Interviewer: The starting design is a 93-residue minibinder: MRRRSSRRYTLRISLEPFLERPGDLKDFIKKLEDAEDSEELEEVFDEIEEKYGDGGDDRPGGFEIEIFYFGPNTDRVAAFILNLLRMLRKLAK

Its target is a tyrosine specific protein phosphatases domain-containing protein from Holophagaceae: MLPLALLLPPALVAPEAPRPVLVEPRPGLYVLNGAPTAEIYRLVKQRHITHVIDFRTDAELGPEGVLENERIQELGSVYMRYALAEAPPAPDFVSIRALLQGLPAGSRVLVHCATGNRAAAAICPWLVLDRGMALPAALETCRQAGMRVARTDEAVRTYLGGI

The predicted pose of the binder on its target:
């Protein structure tokens, strides 16, 4: 009898799961474009991440997500959670700007959510208002970092338009 | 003499009251600036969490930061919270 693996077509043996893409819009700030799989722990070690900000809601964490806080702490880093909706209101963007500005000198921060959409959007007002990036460049940067849901993109532009 | 515990801690802070009443930030900023050791910092953390922790509110998705840290990181967390409150005071109206 042939082993079952020899009977599978090559297309059913995926070469590898899609890797999350790590984007660094500013030195020491990383946005994860993709799901926070176990790969994030390798990235935290490799990039010497000091702080992780997880924008997921409690309902999104699942069995592995509820363990992330302990695993990040075991690596010597601080884990923070700030639940963010897909269309965040202005006070969320104010709070996120304060969080990012509050990181001590020398901090290396990884921001993520479930997919990358909210995490990329979360840092966009900070790029414009606190790091001096021109608005069109910041929007392109965040879209390339994973901001892809129309109402999320609109929430960012609405907040920035009201400033 | 006393060493910071190597235990894990969680600090939960609702930011919404600070965004609405930034004057309250002044008091906690002062308390954090005045703390002289990790025990005093933890007392300020306890006070912040007593006043601005979840408190059993049904506030879906709203303006709360949870910080999970290892006890020897207390000073790092205090520096972050101090800077956070200073920046919120600056940015909020």
């Amino acid at each position: 009898m042939l082993p079952l693996a020899l009977l599978l077509p090559p297309a059913l043996v995926a070469p590898e799961a899609p890797r999350p893409v790590l984007v660094e819009p500013r030195p020491g700030l990383y946005v994860l474009n993709g799901a926070p799989t176990a790969e994030i722990y390798r990235l935290v070690k490799q990039r010497h991440i000091t702080h992780v900000i997880d924008f997921r809601t409690d309902a999104e964490l699942g069995p592995e997500g509820v363990l992330e806080n302990e695993r990040i702490q075991e690596l010597g880093s601080v884990y923070m959670r700030y639940a963010l909706a897909e269309a965040p209101p202005a006070p969320d963007f104010v709070s996120i700007r304060a969080l990012l500005q509050g990181l001590p000198a020398g901090s290396r921060v990884l921001v993520h959510c479930a997919t990358g959409n909210r995490a990329a959007a979360a840092i966009c007002p900070w790029l414009v208002l606190d790091r001096g990036m021109a608005l069109p460049a910041a929007l392109e940067t965040c879209r390339q970092a994973g901001m892809r849901v129309a109402r999320t993109d609109e929430a960012v532009r609405t907040y920035l338009g009201g400033i | 003499m006393r060493r910071r515990s190597s235990r894990r801690y969680t600090l939960r802070i609702s930011l919404e009251p600070f965004l609405e009443r930034p004057g309250d930030l002044k008091d906690f900023i002062k308390k954090l600036e005045d703390a002289e050791d990790s025990e005093e910092l933890e007392e300020v953390f306890d006070e912040i969490e007593e006043k601005y922790g979840d408190g059993g509110d049904d506030r879906p998705g709203g303006f709360e930061i949870e910080i999970f840290y290892f006890g020897p990181n207390t000073d790092r967390v205090a520096a972050f919270i101090l800077n956070l409150l200073r920046m919120l005071r600056k940015l909020a109206k």

How does the binder sit?

Designer: Its second strand pairs with a target strand, E66 and F68 making backbone hydrogen bonds to target R81 and Y79. Its fourth helix covers target M80, A98, L99 and L103, while binder R8 forms salt bridges with target E70 and E74. None of these binders has been made or tested; all structures and binding effects are predictions.

Interviewer: Besides those R8 bridges, binder F63 touches target P89, P91 and D92, and F68 lies against target N69, Y79 and R81. Does R8->G + F63->L + F68->L weaken or strengthen the grip?

Designer: It weakens the predicted grip. L63 meets target L99 and L68 meets target Q73, but the R8 salt bridges and the backbone bond to target Y79 disappear, which probably outweighs those gains.

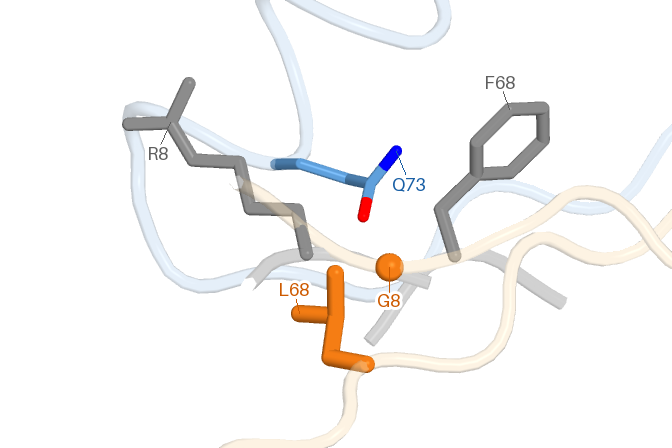
F68->L and R8->G near target Q73, with the old binder overlaid on the new pose, old side chains gray, new ones orange and target residues blue. Only one of the repeated predictions is pictured each time, with dashes for its possible hydrogen bonds; the text counts only contacts that most of the models share.

Interviewer: Binder L19 touches target V94, E64 grazes target R81 and Y82, and F80 nestles among target M80, L99, G102 and L103. What happens with L19->E + E64->G + F80->S?

Designer: Predicted binding falls sharply. G64 gains a backbone bond to target R81 and S80 hydrogen-bonds to target H51, while E19 loses contact. Removing the ring from that hydrophobic patch is a likely cost, though it isn't isolated.

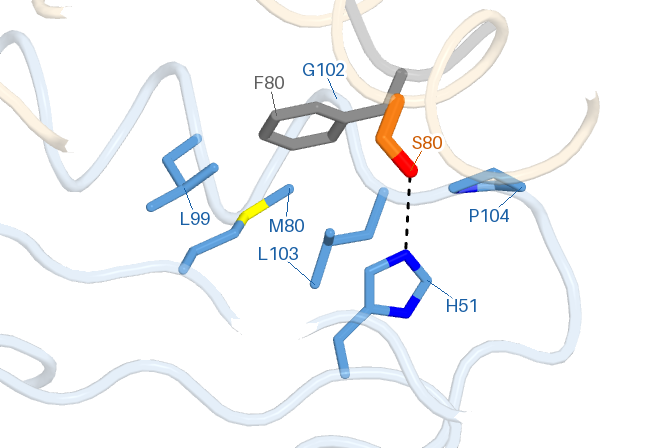
F80->S with target H51, M80, L99 and L103.

Interviewer: Binder P60 has no steady contact, F63 sits by target P91, and F68 by target Y79. Does P60->Q + F63->E + F68->Y bind better?

Designer: Yes, predicted binding goes up, and this becomes the parent sequence. Y68 keeps the backbone bond and trades target R81 for Q73, perhaps suiting that polar neighborhood. Q60 makes no lasting contact, and E63 sits near the like-charged target D92, so the contacts explain the gain only partly.

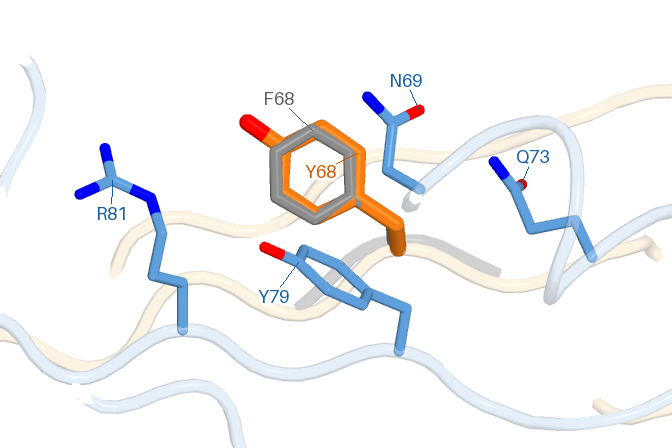
F68->Y with target N69, Q73, Y79 and R81.

Interviewer: Now binder R8 bridges to target E74, E63 touches target P91, and Y69 contacts target V78 and, through a backbone hydrogen bond, Q73. Does R8->H + E63->F + Y69->L loosen or tighten the hold?

Designer: It loosens it greatly in the model. F63 finds target M80, Y82 and L99, but H8 loses the bridge and L69 disengages. Either loss could be responsible.

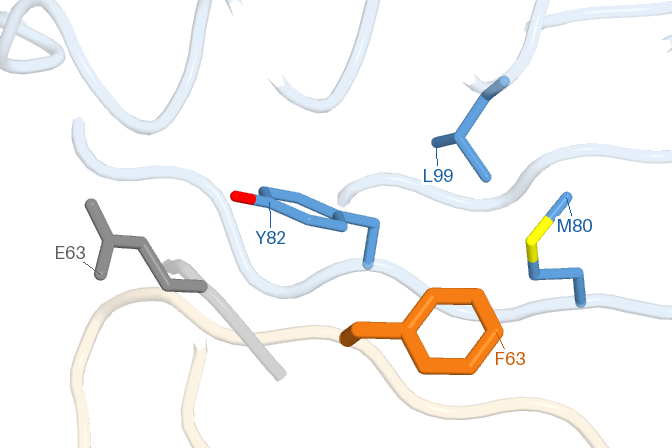
E63->F with target M80, Y82 and L99, the old binder overlaid on the new pose.

Interviewer: Binder E64 skims target R81, Y69 and N73 rest on target V78, and N73 bonds to the backbone of target G76. What follows from E64->F + Y69->T + N73->E?

Designer: Computed binding drops steeply. F64 reaches target R81 and A83, but T69 only brushes target Q73 and E73 loses contact. Losing both contacts with target V78 plausibly hurts.

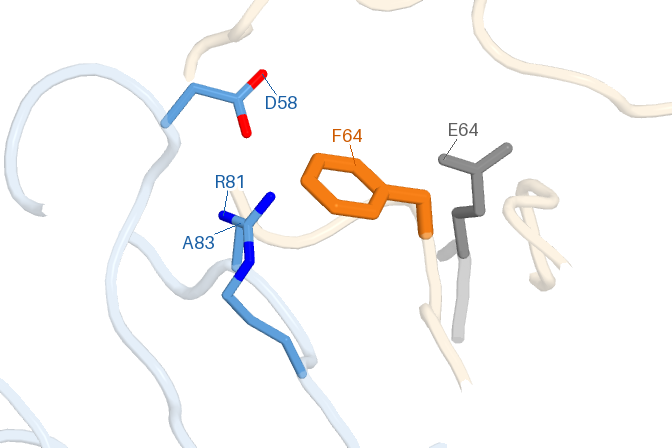
E64->F with target D58, R81 and A83.

Interviewer: Binder E63 is near target P91 and D92, F70 grazes target Q73, and M87 lies on target A98 and Q101. Does E63->I + F70->S + M87->N improve binding?

Designer: No, predicted binding stays about the same, and the parent sequence stands. I63 touches target Y82 and P91, while N87 keeps methionine's partners and hydrogen-bonds to their backbones. These positions seem fairly tolerant.

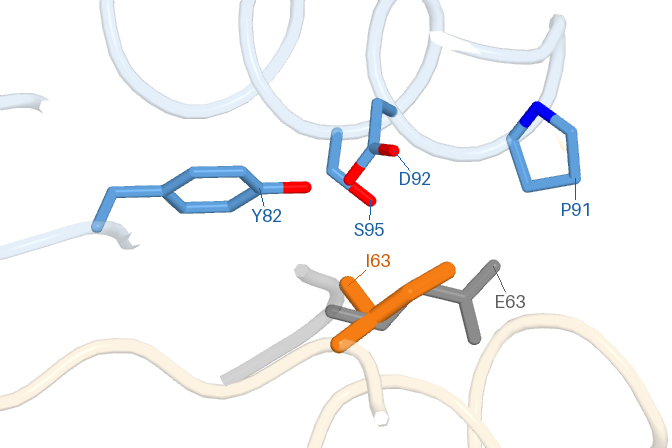
E63->I with target Y82, P91 and D92.

Interviewer: Binder R76 leans on target T50 and H51, L91 on target V94 and R97, and E63 on target P91. Is the grip weaker or stronger with E63->G + R76->L + L91->Q?

Designer: Much weaker, by prediction. L76 contacts target H51 and V78, but G63 hardly touches anything and Q91 lets go. The helix may have lost a hydrophobic anchor at its end.

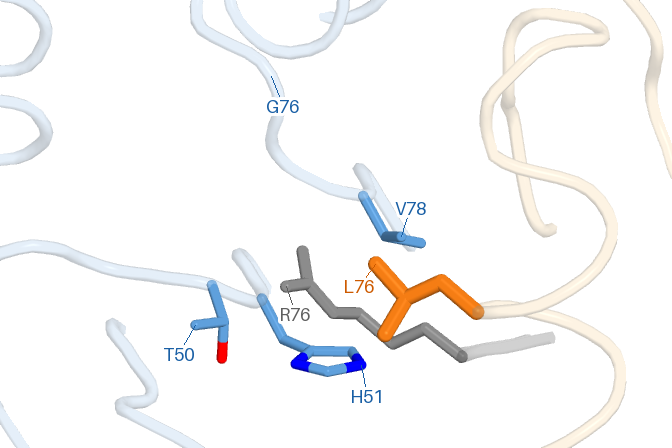
R76->L with target T50, H51 and V78.

Interviewer: Binder F70 brushes target Q73, R76 meets target T50 and H51, and N83 bonds to the backbone of target G102. What does F70->Y + R76->E + N83->I do?

Designer: Predicted binding decreases drastically, with no reliable pose to inspect. Isoleucine cannot make asparagine's side-chain hydrogen bond, and glutamate reverses the charge at 76, so either might contribute.

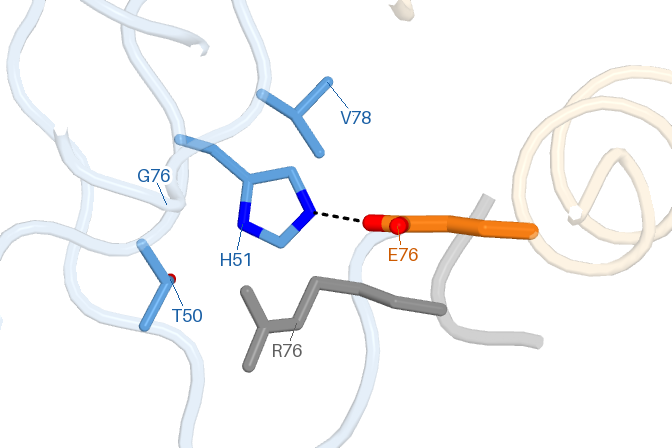
R76->E with target T50, H51, G76 and V78.

Interviewer: Binder E64 skims target R81 and Y82, I67 touches target M80, and L88 touches target A98. Does E64->F + I67->F + L88->Q help?

Designer: No, it is predicted to bind far worse, and its placement is uncertain. Two added rings might crowd the strand, or glutamine might spoil a nonpolar contact.

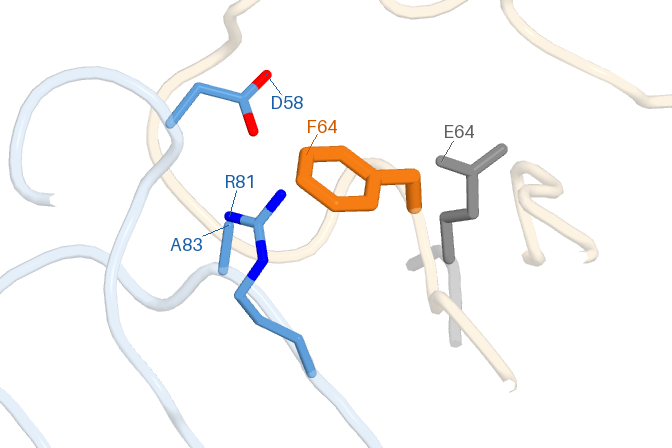
E64->F with target D58, R81 and A83.

Interviewer: Beside the lightly engaged E64, binder I65 fits against target M80, Y82 and L99, while N83 holds target G102. Does E64->G + I65->F + N83->D weaken or strengthen binding?

Designer: It weakens predicted binding severely, again without a trustworthy pose. A floppier strand, an oversized ring and a charge beside the target backbone are all possible causes.

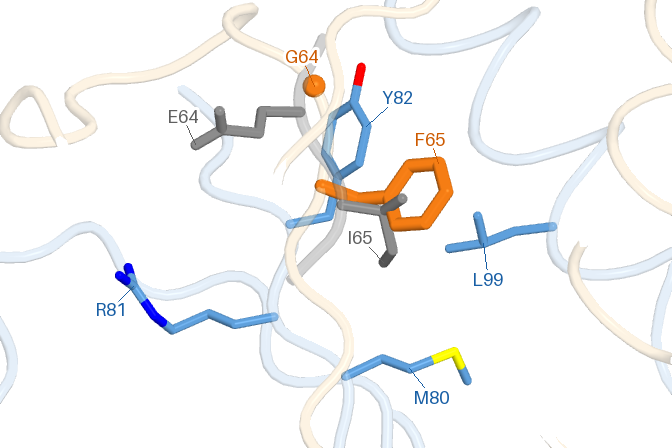
I65->F and E64->G with target M80, R81, Y82 and L99.

Interviewer: Binder I65 has those same partners, A79 touches target P104, and L84 touches target A98 and L99. What happens with I65->L + A79->E + L84->M?

Designer: Predicted binding increases, making this the parent sequence. All three keep their partners, while binder E63 gains target Y82 and F70 gains target G76. Reshaped hydrophobic side chains may fit more snugly, but no single mutation can take the credit.

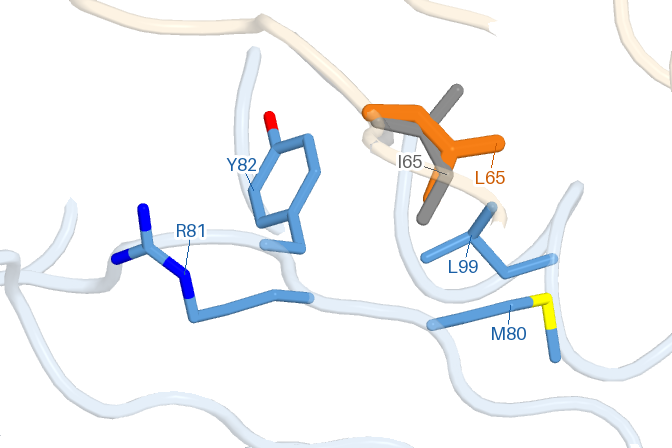
I65->L with target M80, Y82 and L99.

Interviewer: Binder T10 has no steady partner, L15 touches target S95, and I67 touches target M80. Does T10->L + L15->F + I67->V bind better?

Designer: No, it binds worse in the model. L10 stays unengaged, F15 adds target Y82 and L99, and V67 still reaches target M80. The smaller valine may fit less well, but the contacts give no clear explanation.

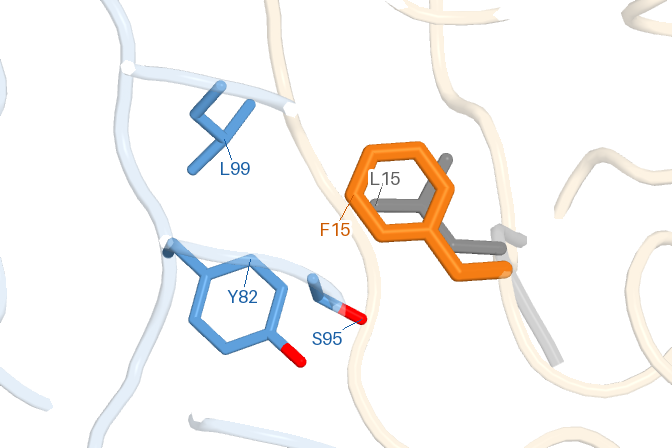
L15->F with target Y82, S95 and L99.

Interviewer: Binder D24 and G71 lack stable contacts, and Y69 engages target Q73 and V78. Does D24->K + Y69->F + G71->K loosen or tighten the grip?

Designer: Neither, the predicted grip is essentially unchanged, so the variant isn't kept. The lysines find no partner, and F69 preserves both contacts, suggesting the hydroxyl is dispensable.

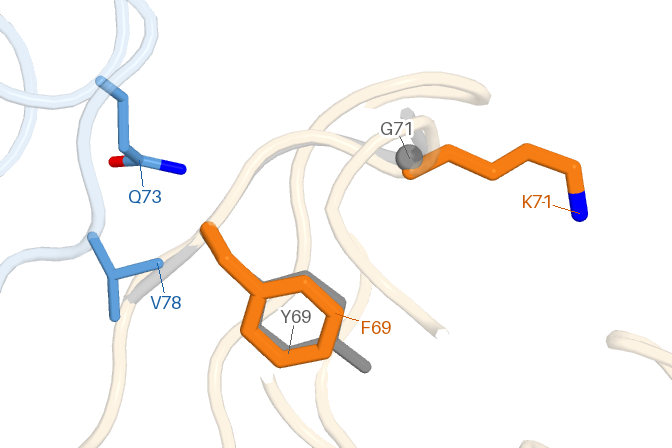
Y69->F and G71->K with target Q73 and V78.

Interviewer: Binder I67 rests on target M80, Y69 on target V78, and M87 on target A98 and Q101. What comes of I67->H + Y69->I + M87->A?

Designer: Computed binding falls a long way, and the binder shifts. H67 still meets target M80, but I69 loses contact and A87 retains only target A98. Like leucine and threonine, isoleucine seems a poor substitute for a ring at 69.

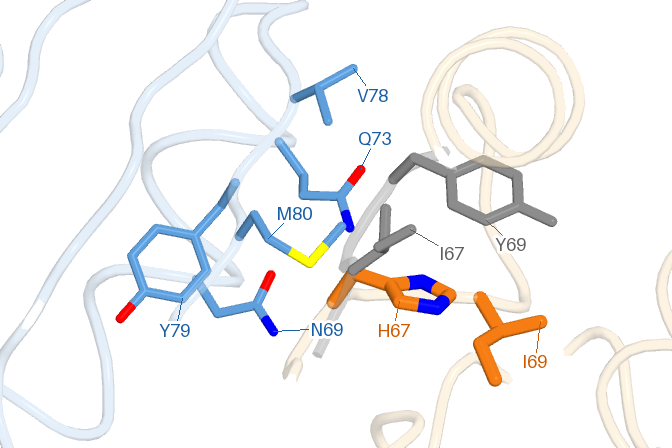
I67->H and Y69->I with target Q73, V78 and M80.

Interviewer: Binder L15 touches target S95, F70 touches target Q73 and G76, and E79 touches target P104. Is L15->M + F70->L + E79->D any better?

Designer: No, expected binding is about level, and the parent sequence stays. Of those partners only target G76 drops away, so the replacements probably do much the same jobs.

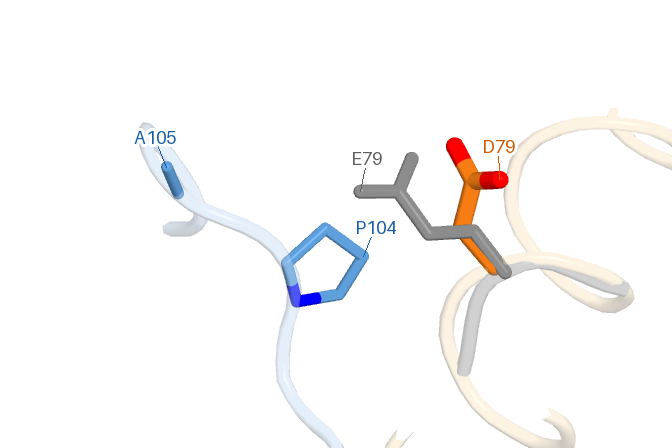
E79->D with target P104 and A105.

Interviewer: Binder E63 meets target Y82, M84 covers target A98 and L99, and L91 covers target V94 and R97. Does E63->I + M84->V + L91->Q weaken or strengthen the hold?

Designer: It weakens the modelled hold. I63 makes only glancing contacts, V84 keeps its partners with less bulk, and Q91 loses target R97. Thinner packing along the helix is a plausible cause.

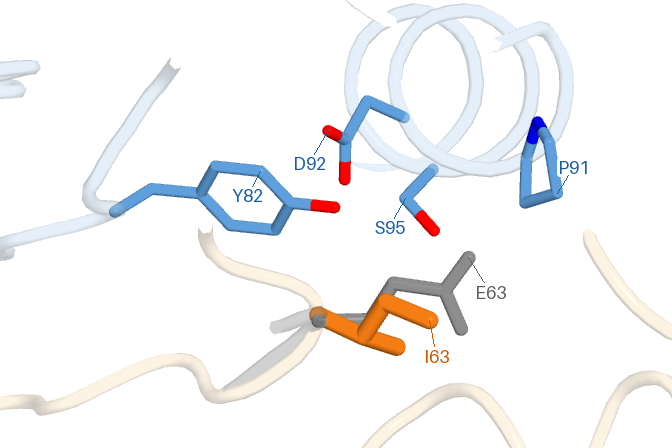
E63->I with target Y82, P91, D92 and S95.

Interviewer: Binder Y69 and F70 contact target Q73, while N73 engages target G76 and V78. What happens with Y69->F + F70->S + N73->L?

Designer: Predicted binding stays put, as does the parent sequence. F69 keeps its contacts, S70 grazes target Q73, and L73 moves to target S77. The asparagine's hydrogen bond appears nonessential.

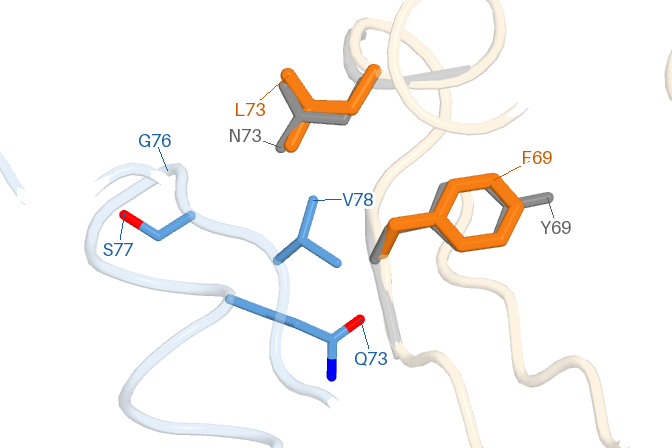
N73->L and Y69->F with target Q73, G76, S77 and V78.

Interviewer: Binder E64 skims target R81 and Y82, Y69 lies on target V78, and F70 on target Q73 and G76. Does E64->T + Y69->F + F70->S raise binding?

Designer: No, computed binding is about the same. T64 and S70 touch only lightly, and F69 stands in for tyrosine. Binder R8 loses its bridge to target E70, as in the previous variant, so that bridge seems optional.

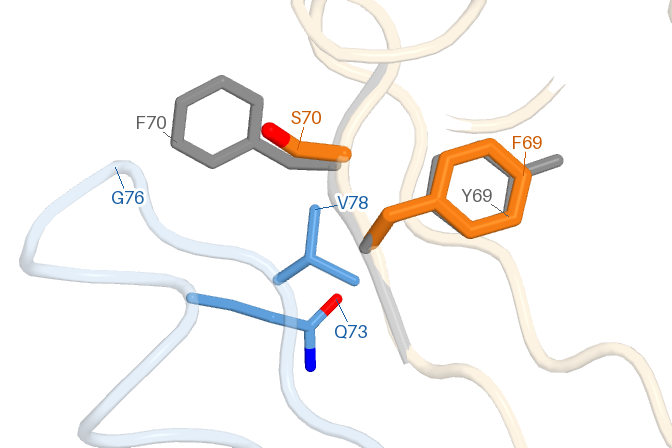
Y69->F and F70->S with target Q73, G76 and V78.

Interviewer: Which design is best overall?

Designer: The one carrying P60->Q + F63->E + I65->L + F68->Y + A79->E + L84->M. It has a confidently modelled interface and is predicted to bind far better than the start: MRRRSSRRYTLRISLEPFLERPGDLKDFIKKLEDAEDSEELEEVFDEIEEKYGDGGDDRQGGEELEIYYFGPNTDRVAEFILNMLRMLRKLAK

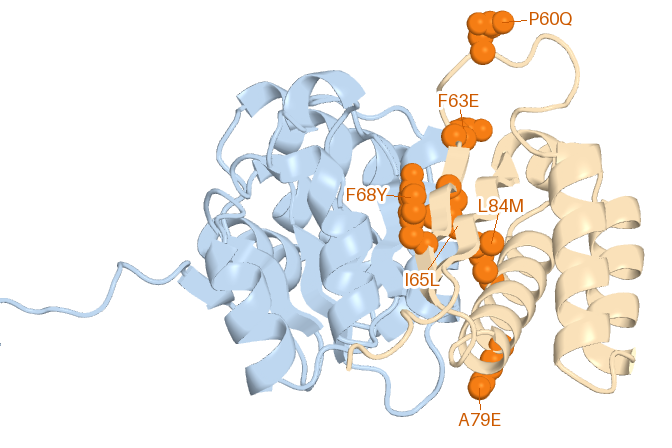
The whole final complex, with the target pale blue, the binder pale orange and side chains that differ from the start as orange spheres.

Interviewer: What does this target want from a binder?

Designer: The predictions favor a strand paired with target Y79 and R81, beside a helix covering the hydrophobic patch around target M80 and L99. On the binder strand, that means leucine at 65, glutamate at 66 for a salt bridge to target R81, isoleucine at 67, tyrosine at 68 and an aromatic ring at 69. On the helix, they favor arginine at 76, phenylalanine at 80, a hydrogen-bonding asparagine at 83, methionine at 84, and leucines at 88 and 91. Binder positions 70 and 79 look more forgiving.

Because the mutations come in groups, each preference is an inference. With that caution, the predictions argue against rings at binder positions 64, 65 and 67, glycine at 64, removing the rings at 68, 69 or 80, replacing R76 or N83, and making 88 or 91 polar.